Interviewer: The target is an OmpR-like protein from Pseudonocardiaceae, possibly a single domain of it: MNSGAEALNRHQHAHLVLLDLNLSDLDGIEVCREIRASSDTPIIAITDRDTGVDGVLVLQAGADDCVVRPYAFRELTARIEAVVRRSRLGGETARAISRGPLYVDANTREVRLHDQQISLTRKEFDFLHLLASQPETVFSRRQIIAKVWDDVVPTSSRTIDTHVSNLRSKLGASRWIVTVRGVGFRLGGV

The starting minibinder is: SHHRPPGYDPFGLELRFDGRTGKFYVILFMFNPATKAVLEDEYVADTLEEAWRIIRRLVRRFFHR

In silico complex, binder last:
């Protein structure tokens, strides 16, 4: 029984595990195997050049990356940052969203539908991105104004309706933006 | 500075985000070879930047030699 693996497995929702394989009496290879058997959590392992576990064995056991001592502090932190960046941590901002054939990337401001790029204005993009980020949420007109048009600037109901019409036209189907009568709008689709 | 109970060696570190609380959790794992016990030390952060500072501090203190 490996109590280190049991402790880490209780935290199956982790977005990163850093594991030092050079501990006395703790089988770090088996810890990696046990974590991987129960999750796809990113694992960065640390080992020693002369006395540590072979990096190939660590990767075969399921680690995503292996850092060998001696290393520069910034080398390890850069690897941790890269892993965290790929795990979509960072609060409410999504890097890229896929909803069936619809792809929305907030970093590049790119939209594709069926692998065809769609050209949107800044506000059209922000509106679509809001809906796609929480597809089960029906956003009220007030919420849309606050999140897309900034609370400080008054925006009419007609402006929102025009953007909905433009989005439906540019996406090629009205079903992508669903009007929930008396409530607001949500993402639709296939 | 962080407390290290006698006989316990750090061996791992986790980062979690809990969408319900909106908070980040950094957990330091320590192992006692004599008793085979595991101890967890939890740190809470309101932002990813704060969680980063905790991670960097723990890595420098316990995993960089």
């Amino acid at each position: 029984m490996n109590s280190g693996a049991e402790a880490l497995n209780r935290h199956q929702h982790a977005h990163l595990v850093l594991l030092d394989l050079n501990l006395s009496d703790l089988d770090g290879i088996e810890v990696c195997r046990e974590i991987r058997a129960s999750s796809d959590t990113p694992i960065i392992a640390i080992t020693d050049r002369d006395t540590g576990v072979d990096g190939v064995l660590v990767l075969q056991a399921g680690a995503d990356d292996c850092v060998v001592r001696p290393y520069a502090f910034r080398e390890l932190t850069a690897r941790i940052e890269a892993v965290v960046r790929r795990s979509r941590l960072g609060g409410e901002t999504a890097r890229a969203i896929s909803r069936g054939p619809l792809y929305v990337d907030a970093n590049t401001r790119e939209v594709r539908l069926h692998d065809q790029q769609i050209s949107l204005t800044r506000k059209e993009f922000d509106f679509l991105h809001l809906l796609a980020s929480q597809p089960e949420t029906v956003f009220s007109r007030r919420q849309i104004i606050a999140k897309v048009w900034d609370d400080v600037v008054p925006t009419s109901s007609r402006t929102i309706d025009t953007h909905v019409s433009n989005l439906r036209s540019k996406l090629g189907a009205s079903r992508w933006i669903v009007t929930v009568r008396g409530v607001g709008f949500r993402l639709g689709g296939v | 500075s962080h407390h290290r109970p006698p006989g316990y060696d750090p061996f791992g570190l986790e980062l979690r985000f809990d969408g319900r609380t909106g908070k980040f959790y950094v957990i330091l794992f320590m192992f006692n070879p004599a008793t085979k016990a595991v101890l967890e030390d939890e740190y809470v952060a309101d932002t990813l930047e704060e969680a980063w500072r905790i991670i960097r501090r723990l890595v420098r203190r316990f995993f960089h030699r």

Designer: Every structure and binding outcome here is a prediction from a modeled interface, with nothing measured.

Interviewer: The first round is P10I, in the binder's first strand, where Pro10 only grazes the target's Leu23. What happens?

Designer: Predicted affinity stays about level, so the starting design remains the incumbent. Ile10 also just grazes Leu23, although the binder's Asp9 now rests against it. Position 10 seems too peripheral for this replacement to matter.

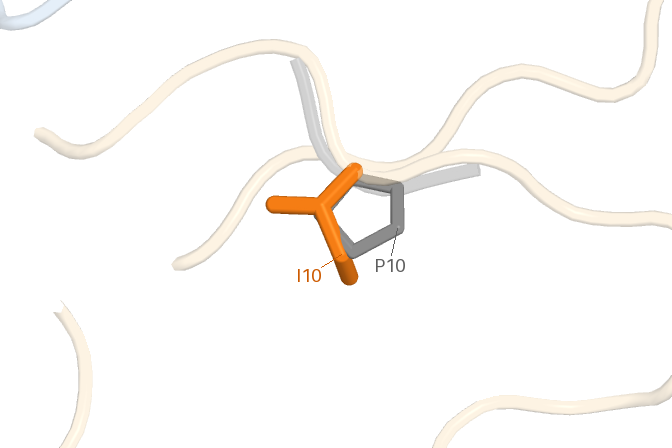
P10I, with no target residue near enough to draw; close-ups show old side chains in gray, new ones in orange and target residues in blue. Throughout, dashed lines are the polar contacts of just the one model drawn; the text counts only contacts that most of the models share.

Interviewer: What about R56Y? In the binder's helix, Arg56 forms a salt bridge with the target's Glu81.

Designer: The design is about as likely to bind, by the model, and the incumbent stays. Tyr56 hydrogen-bonds to Glu81 and packs against it and the target's Thr77, which may compensate for the lost charge pair.

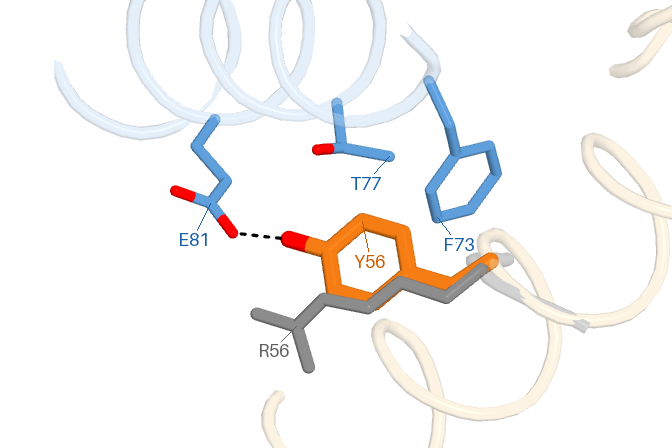
R56Y with target residues Phe73, Thr77 and Glu81.

Interviewer: Next is E14D+R16K+K36E+R65A. Glu14 lies against the target's Leu8, His11, Ala14 and Val17, and Arg16 against its His13 and Ala14. Lys36 makes a backbone hydrogen bond with target Ser3, and Arg65 sits near the like-charged target Arg69.

Designer: Predicted affinity decreases sharply, and the set is dropped. The model cannot place the binder reliably, so there are no new contacts to interpret and no single replacement to blame.

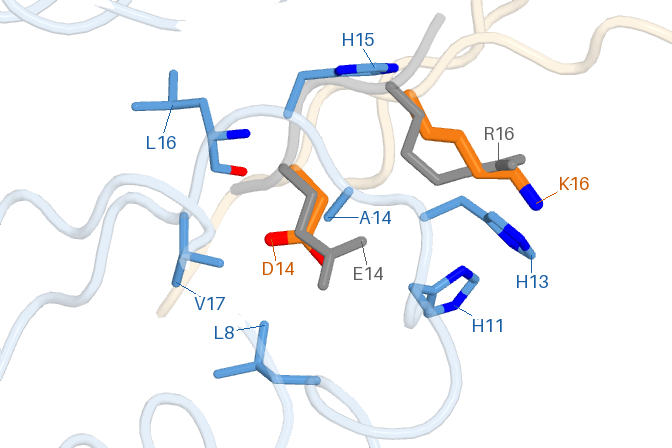
E14D and R16K with target residues including Leu8, His11, His13 and Ala14.

Interviewer: And F17R? Phe17, in the first strand, leans on the target's Leu89.

Designer: This one is more likely to bind, by the model, and becomes the incumbent. Arg17 leans on Leu89 too, so the contacts don't explain the gain.

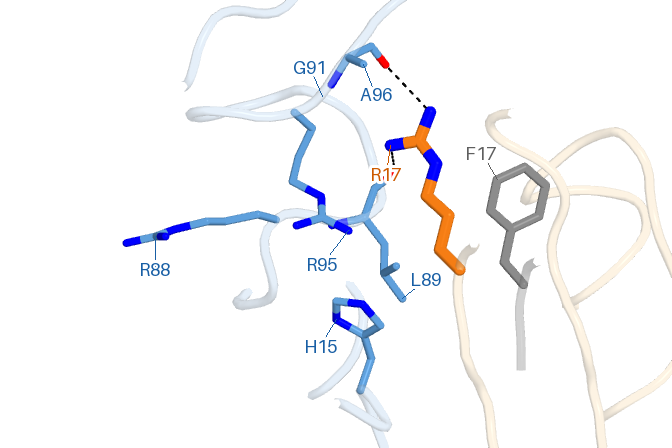
F17R with target residues including His15, Arg88 and Leu89.

Interviewer: How does F11N fare? Phe11 nestles among the target's Gly4, Leu8, Leu19, Leu23 and Leu26, and pairs its backbone with target Asp20.

Designer: It is far less likely to bind, by the model, and is discarded. No trustworthy pose emerges. A small polar amide probably cannot replace a ring that covers so much leucine-rich surface.

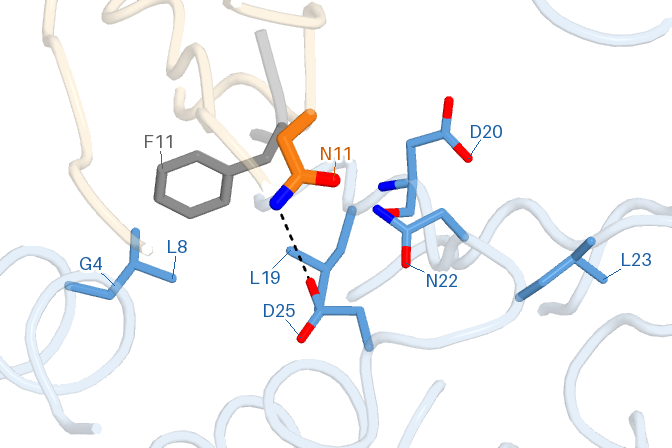
F11N with target residues including Gly4, Leu8, Leu19, Asp20 and Leu23.

Interviewer: Now L13M+L48P+W52N+F63R. Leu13 pairs with and packs against the target's Leu18. Leu48 touches target Val84, and Trp52 covers target Thr77, Ile80 and Glu81. Phe63 contacts the target's Leu18, Asp20 and Ile46, with backbone hydrogen bonds to its Arg69 and Tyr71.

Designer: Predicted affinity decreases, and the incumbent holds. Met13 preserves the Leu18 contacts, Pro48 meets target Arg88, and Asn52 scarcely reaches the target. Arg63 gains a salt bridge to target Asp48, but gives up the hydrophobic packing and crowds the positive Arg69. Lost nonpolar contact may be responsible, as may proline in a helix; the round cannot separate them.

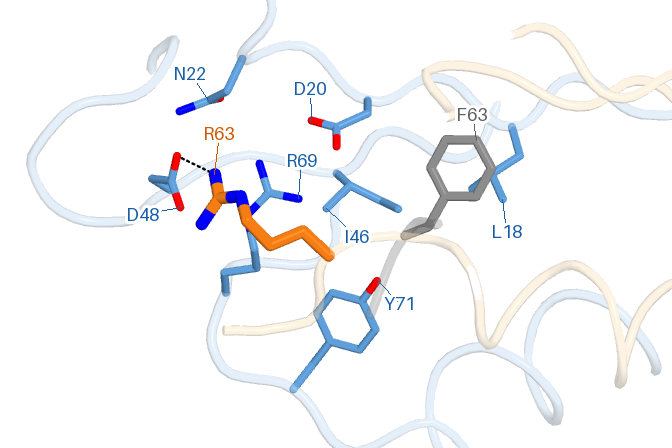
F63R with target residues including Leu18, Ile46, Asp48 and Arg69.

Interviewer: What does V38S do? Val38, in the third strand, sits on the target's Ser3 and Ala7.

Designer: It makes the design less likely to bind, by the model, so valine stays. Ser38 only brushes those residues, and the binder's Glu14 loses some packing too. Valine's branched, nonpolar side chain probably fits this helix surface better.

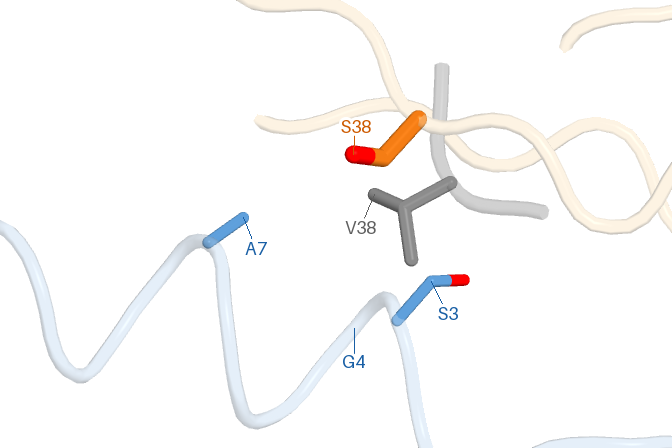
V38S with target residues Ser3, Gly4 and Ala7.

Interviewer: Then W52F, changing the helix residue that covers the target's Thr77, Ile80 and Glu81.

Designer: Predicted affinity increases, giving a new incumbent. Phe52 still touches Glu81 but shifts to the target's Val84 and Arg85. The smaller ring may sit better along this stretch of helix while retaining the bulk that asparagine lacked.

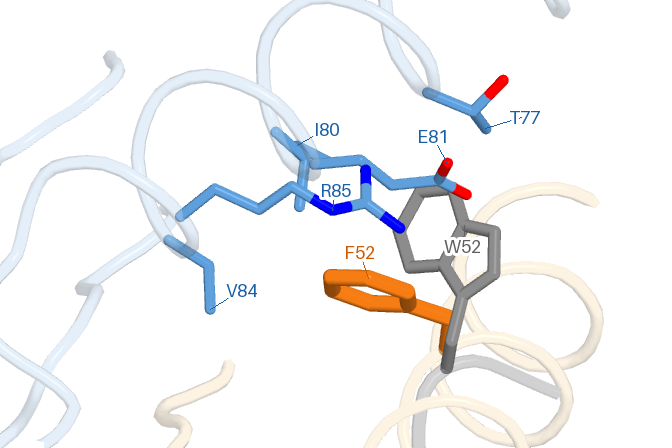
W52F with target residues Thr77, Ile80, Glu81, Val84 and Arg85.

Interviewer: What about L48F, a turn earlier in the binder's helix? Leu48 now touches the target's Leu89.

Designer: Here predicted affinity decreases, and leucine is retained. Phe48 takes up the target's Val84, while the binder's Phe52 moves from Val84 and Arg85 to target Ile80. The salt bridge from Arg56 to target Glu81 also disappears. The added ring seems to displace its neighbors.

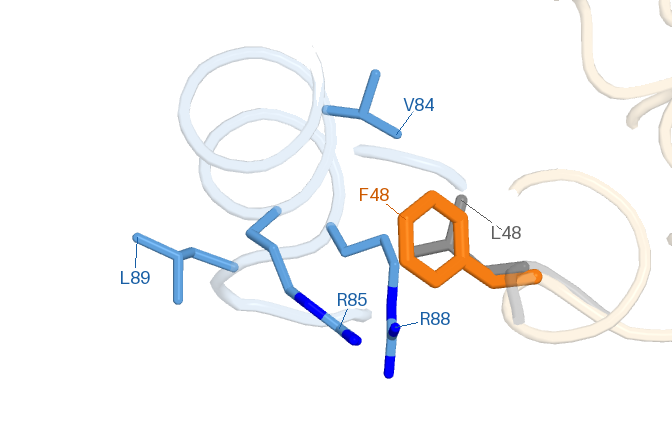
L48F with target residues Val84, Arg85, Arg88 and Leu89.

Interviewer: Next comes E14V+R20K+T21D+K36G. Glu14 currently touches the target's His11 and Ala14, and Lys36 has its backbone hydrogen bond with target Ser3. Arg20 and Thr21, in a binder loop, make no lasting contact.

Designer: Together they give a design more likely to bind, by the model, and all are carried forward. Val14 lightly touches the target's Leu8, His11, Ala14, Leu16 and Val17. Gly36 skims Ser3, the loop stays clear, and the binder's Ile27 now meets His11. Removing a charge from a largely nonpolar patch may help, but no replacement is isolated.

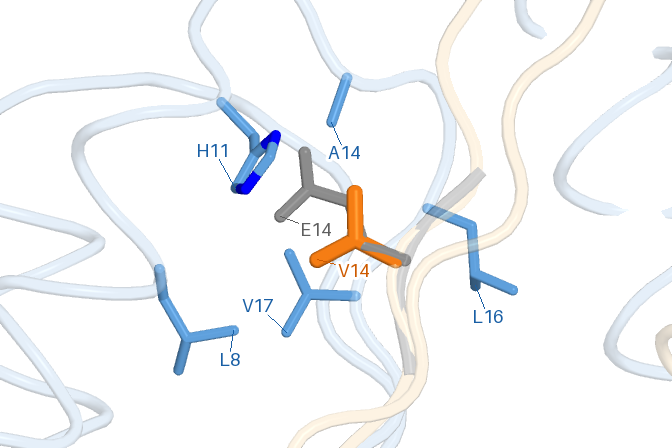
E14V with target residues Leu8, His11, Ala14, Leu16 and Val17.

Interviewer: And G12A? Gly12, in the first strand, has only faint contact with the target's Leu18 and Leu19.

Designer: Predicted affinity is essentially unchanged, so glycine remains. Ala12 packs against the target's Leu8 and Leu19. There appears to be room for a methyl group, but little reward for it.

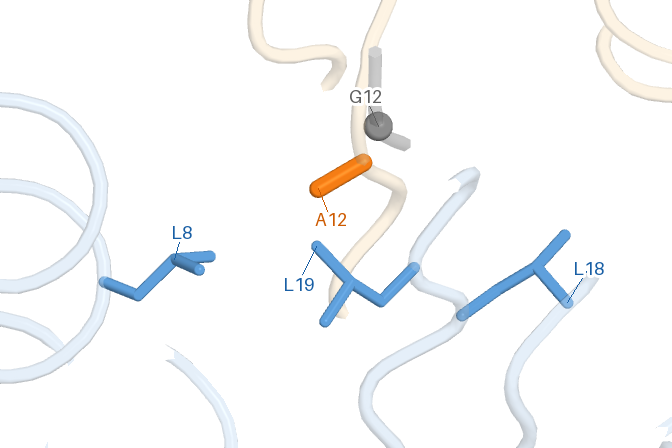
G12A with target residues Leu8, Leu18 and Leu19.

Interviewer: Consider F11H+L15Y+P33M+G36A. Phe11 sits among the target's Gly4, Leu8, Leu23 and Leu26. Leu15 pairs with target His15 and Leu16 and touches target Val84. Pro33 rests on the target's Asp25, and Gly36 skims its Ser3.

Designer: The combination is less likely to bind, by the model, and is set aside. The binder's His11 keeps the backbone pairing with target Asp20 but loses the packing. Tyr15, Met33 and Ala36 maintain their predecessors' contacts, while the binder's Glu49 loses a salt bridge to target Arg85. Given the asparagine result, polarity at position 11 is a plausible cause, though unproven here.

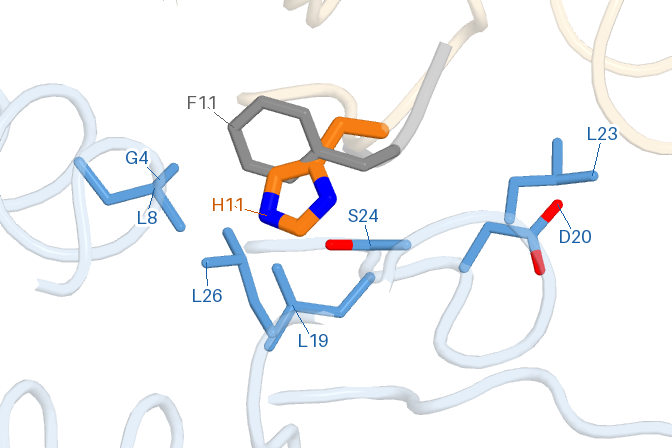
F11H with target residues including Gly4, Leu8, Asp20, Leu23 and Leu26.

Interviewer: How about E40R+I55L+F63L+R65K? Glu40 forms a salt bridge with the target's Arg10 and a hydrogen bond with its His11. Ile55 touches target Ile80, and Phe63 packs against target Leu18 and Asp20. Arg65, still near target Arg69, now pairs with target Asp48.

Designer: There is a large decrease in predicted affinity, and none is kept. Arg40 faces Arg10 with the same charge, and Lys65 loses the Asp48 bridge. Leu55 keeps Ile80 and Leu63 keeps Leu18, but the latter loses Asp20 and a backbone hydrogen bond to target Tyr71. The broken charge pairs probably contribute, although their share is unknown.

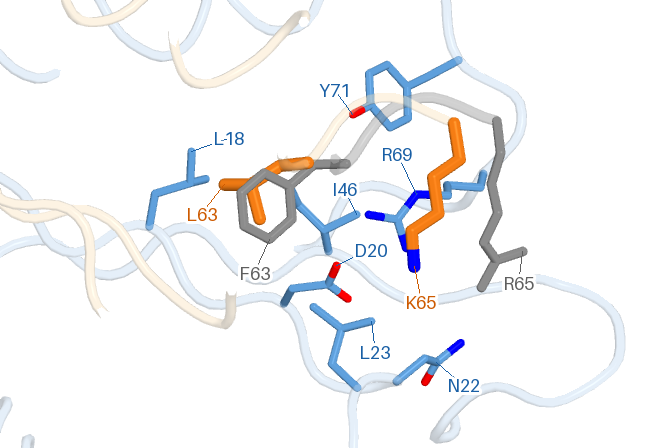
F63L and R65K with target residues including Leu18, Asp20, Arg69 and Tyr71.

Interviewer: What happens with F29R? Phe29, in the second strand, lies across the target's Ala7, Leu8 and His11.

Designer: By the model, the design becomes much less likely to bind, so phenylalanine stays. Arg29 touches Ala7 and Leu8 and hydrogen-bonds to the Ala7 backbone, but leaves His11. The binder's Arg16, Pro33 and Val38 also lose contacts. A flat, nonpolar ring seems to support this whole patch in a way that a flexible, charged chain cannot.

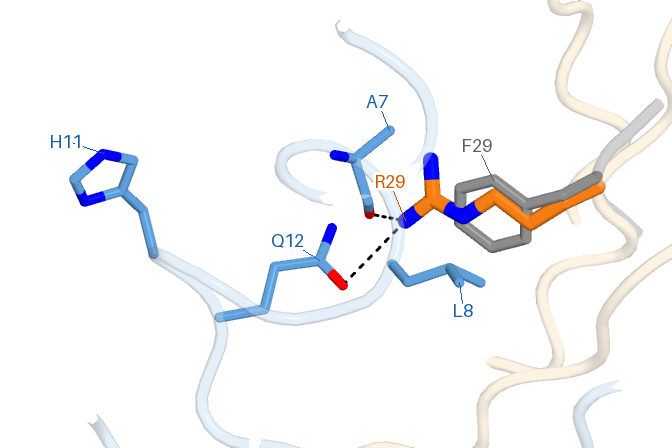
F29R with target residues Ala7, Leu8, His11 and Gln12.

Interviewer: And R61E? Arg61 is in the binder's helix, with no persistent target contact.

Designer: Predicted affinity hardly moves, and the incumbent is unchanged. Glu61 also stays clear of the target, which probably explains why the charge reversal is tolerated.

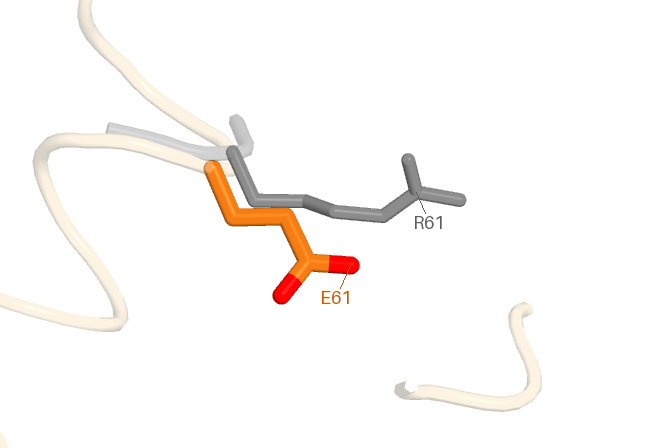
R61E, with no target residue near enough to draw.

Interviewer: Take D9E+L15S+G36L+H64F. Asp9 grazes the target's Leu23, Leu15 touches its Val84, and Gly36 skims its Ser3. His64 packs against target Tyr71 and Phe73 and hydrogen-bonds to the Tyr71 backbone.

Designer: Predicted affinity decreases, so these are left behind. Glu9 packs against Leu23 and bonds to the backbone of target Ser24, and Leu36 makes a backbone hydrogen bond with Ser3. However, Ser15 loses Val84 while keeping its strand pairing, and Phe64 packs without the hydrogen bond. Either loss might outweigh the gains.

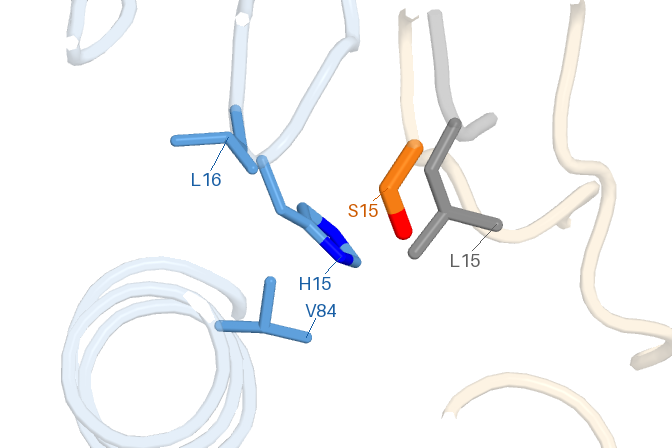
L15S with target residues His15, Leu16 and Val84.

Interviewer: What about V14Y+F29I+E49D+R65G? Val14 lightly touches the patch around the target's Leu8 and Val17, and Phe29 covers its Ala7, Leu8 and His11. Glu49 and Arg65 form salt bridges with target Arg85 and Asp48, respectively.

Designer: The result is far less likely to bind, by the model, and the incumbent stands. Tyr14 packs more fully into its patch, but Ile29 only brushes Ala7 and Leu8, and both salt bridges vanish. Losing the ring at 29 again accompanies a steep fall, though the shortened side chains at 49 and 65 could also contribute.

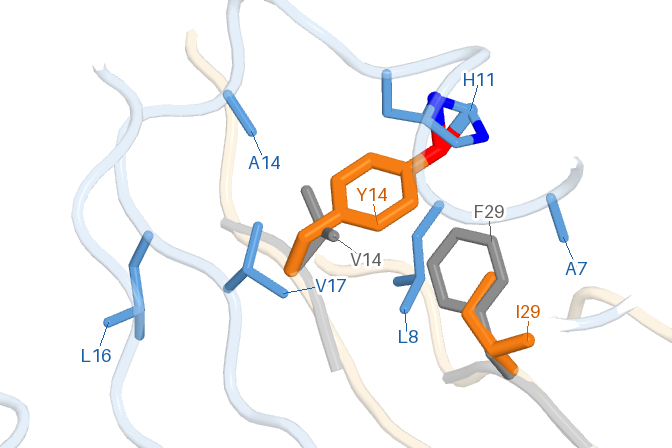
V14Y and F29I, with the old binder overlaid on the new pose, beside target residues including Ala7, Leu8, His11 and Val17.

Interviewer: Which design comes out best overall?

Designer: The one carrying E14V+F17R+R20K+T21D+K36G+W52F, whose predicted affinity is far above that of the start: SHHRPPGYDPFGLVLRRDGKDGKFYVILFMFNPATGAVLEDEYVADTLEEAFRIIRRLVRRFFHR

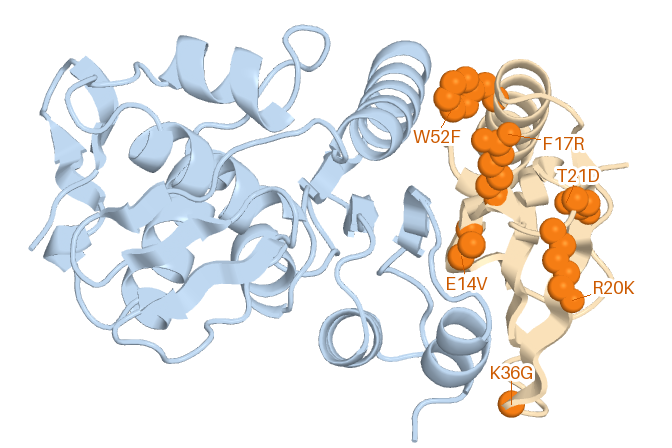
The final complex, with the target pale blue, the binder pale orange and side chains that differ from the start as orange spheres.

Interviewer: So what does this target want from a binder?

Designer: The predictions favor a strand that pairs, through binder positions 11, 13 and 15, with the target's Asp20, Leu18, Leu16 and His15, flanked by nonpolar packing. On one side, the clearest preferences are Phe11 among the target's leucines, Phe29 over its Ala7, Leu8 and His11, and Val38 on its Ser3 and Ala7. On the other, Phe52 is favored over tryptophan against the target's Glu81, Val84 and Arg85, while Ile55, Val59 and Phe63 cover its Ile80, Phe73 and Leu18. Arginine is preferred to phenylalanine at 17, for unclear reasons.

With less certainty, since the evidence comes from combined replacements, the model favors Val14, Leu15, Phe63 and His64, along with salt bridges from Glu40, Glu49 and Arg65 to the target's Arg10, Arg85 and Asp48. Positions 10, 12, 56 and 61 tolerate the changes tried. The predictions argue against polar or charged replacements at 11, 29 and 38, a ring at 48 beside Phe52 and, more tentatively, a positive charge facing the target's Arg10.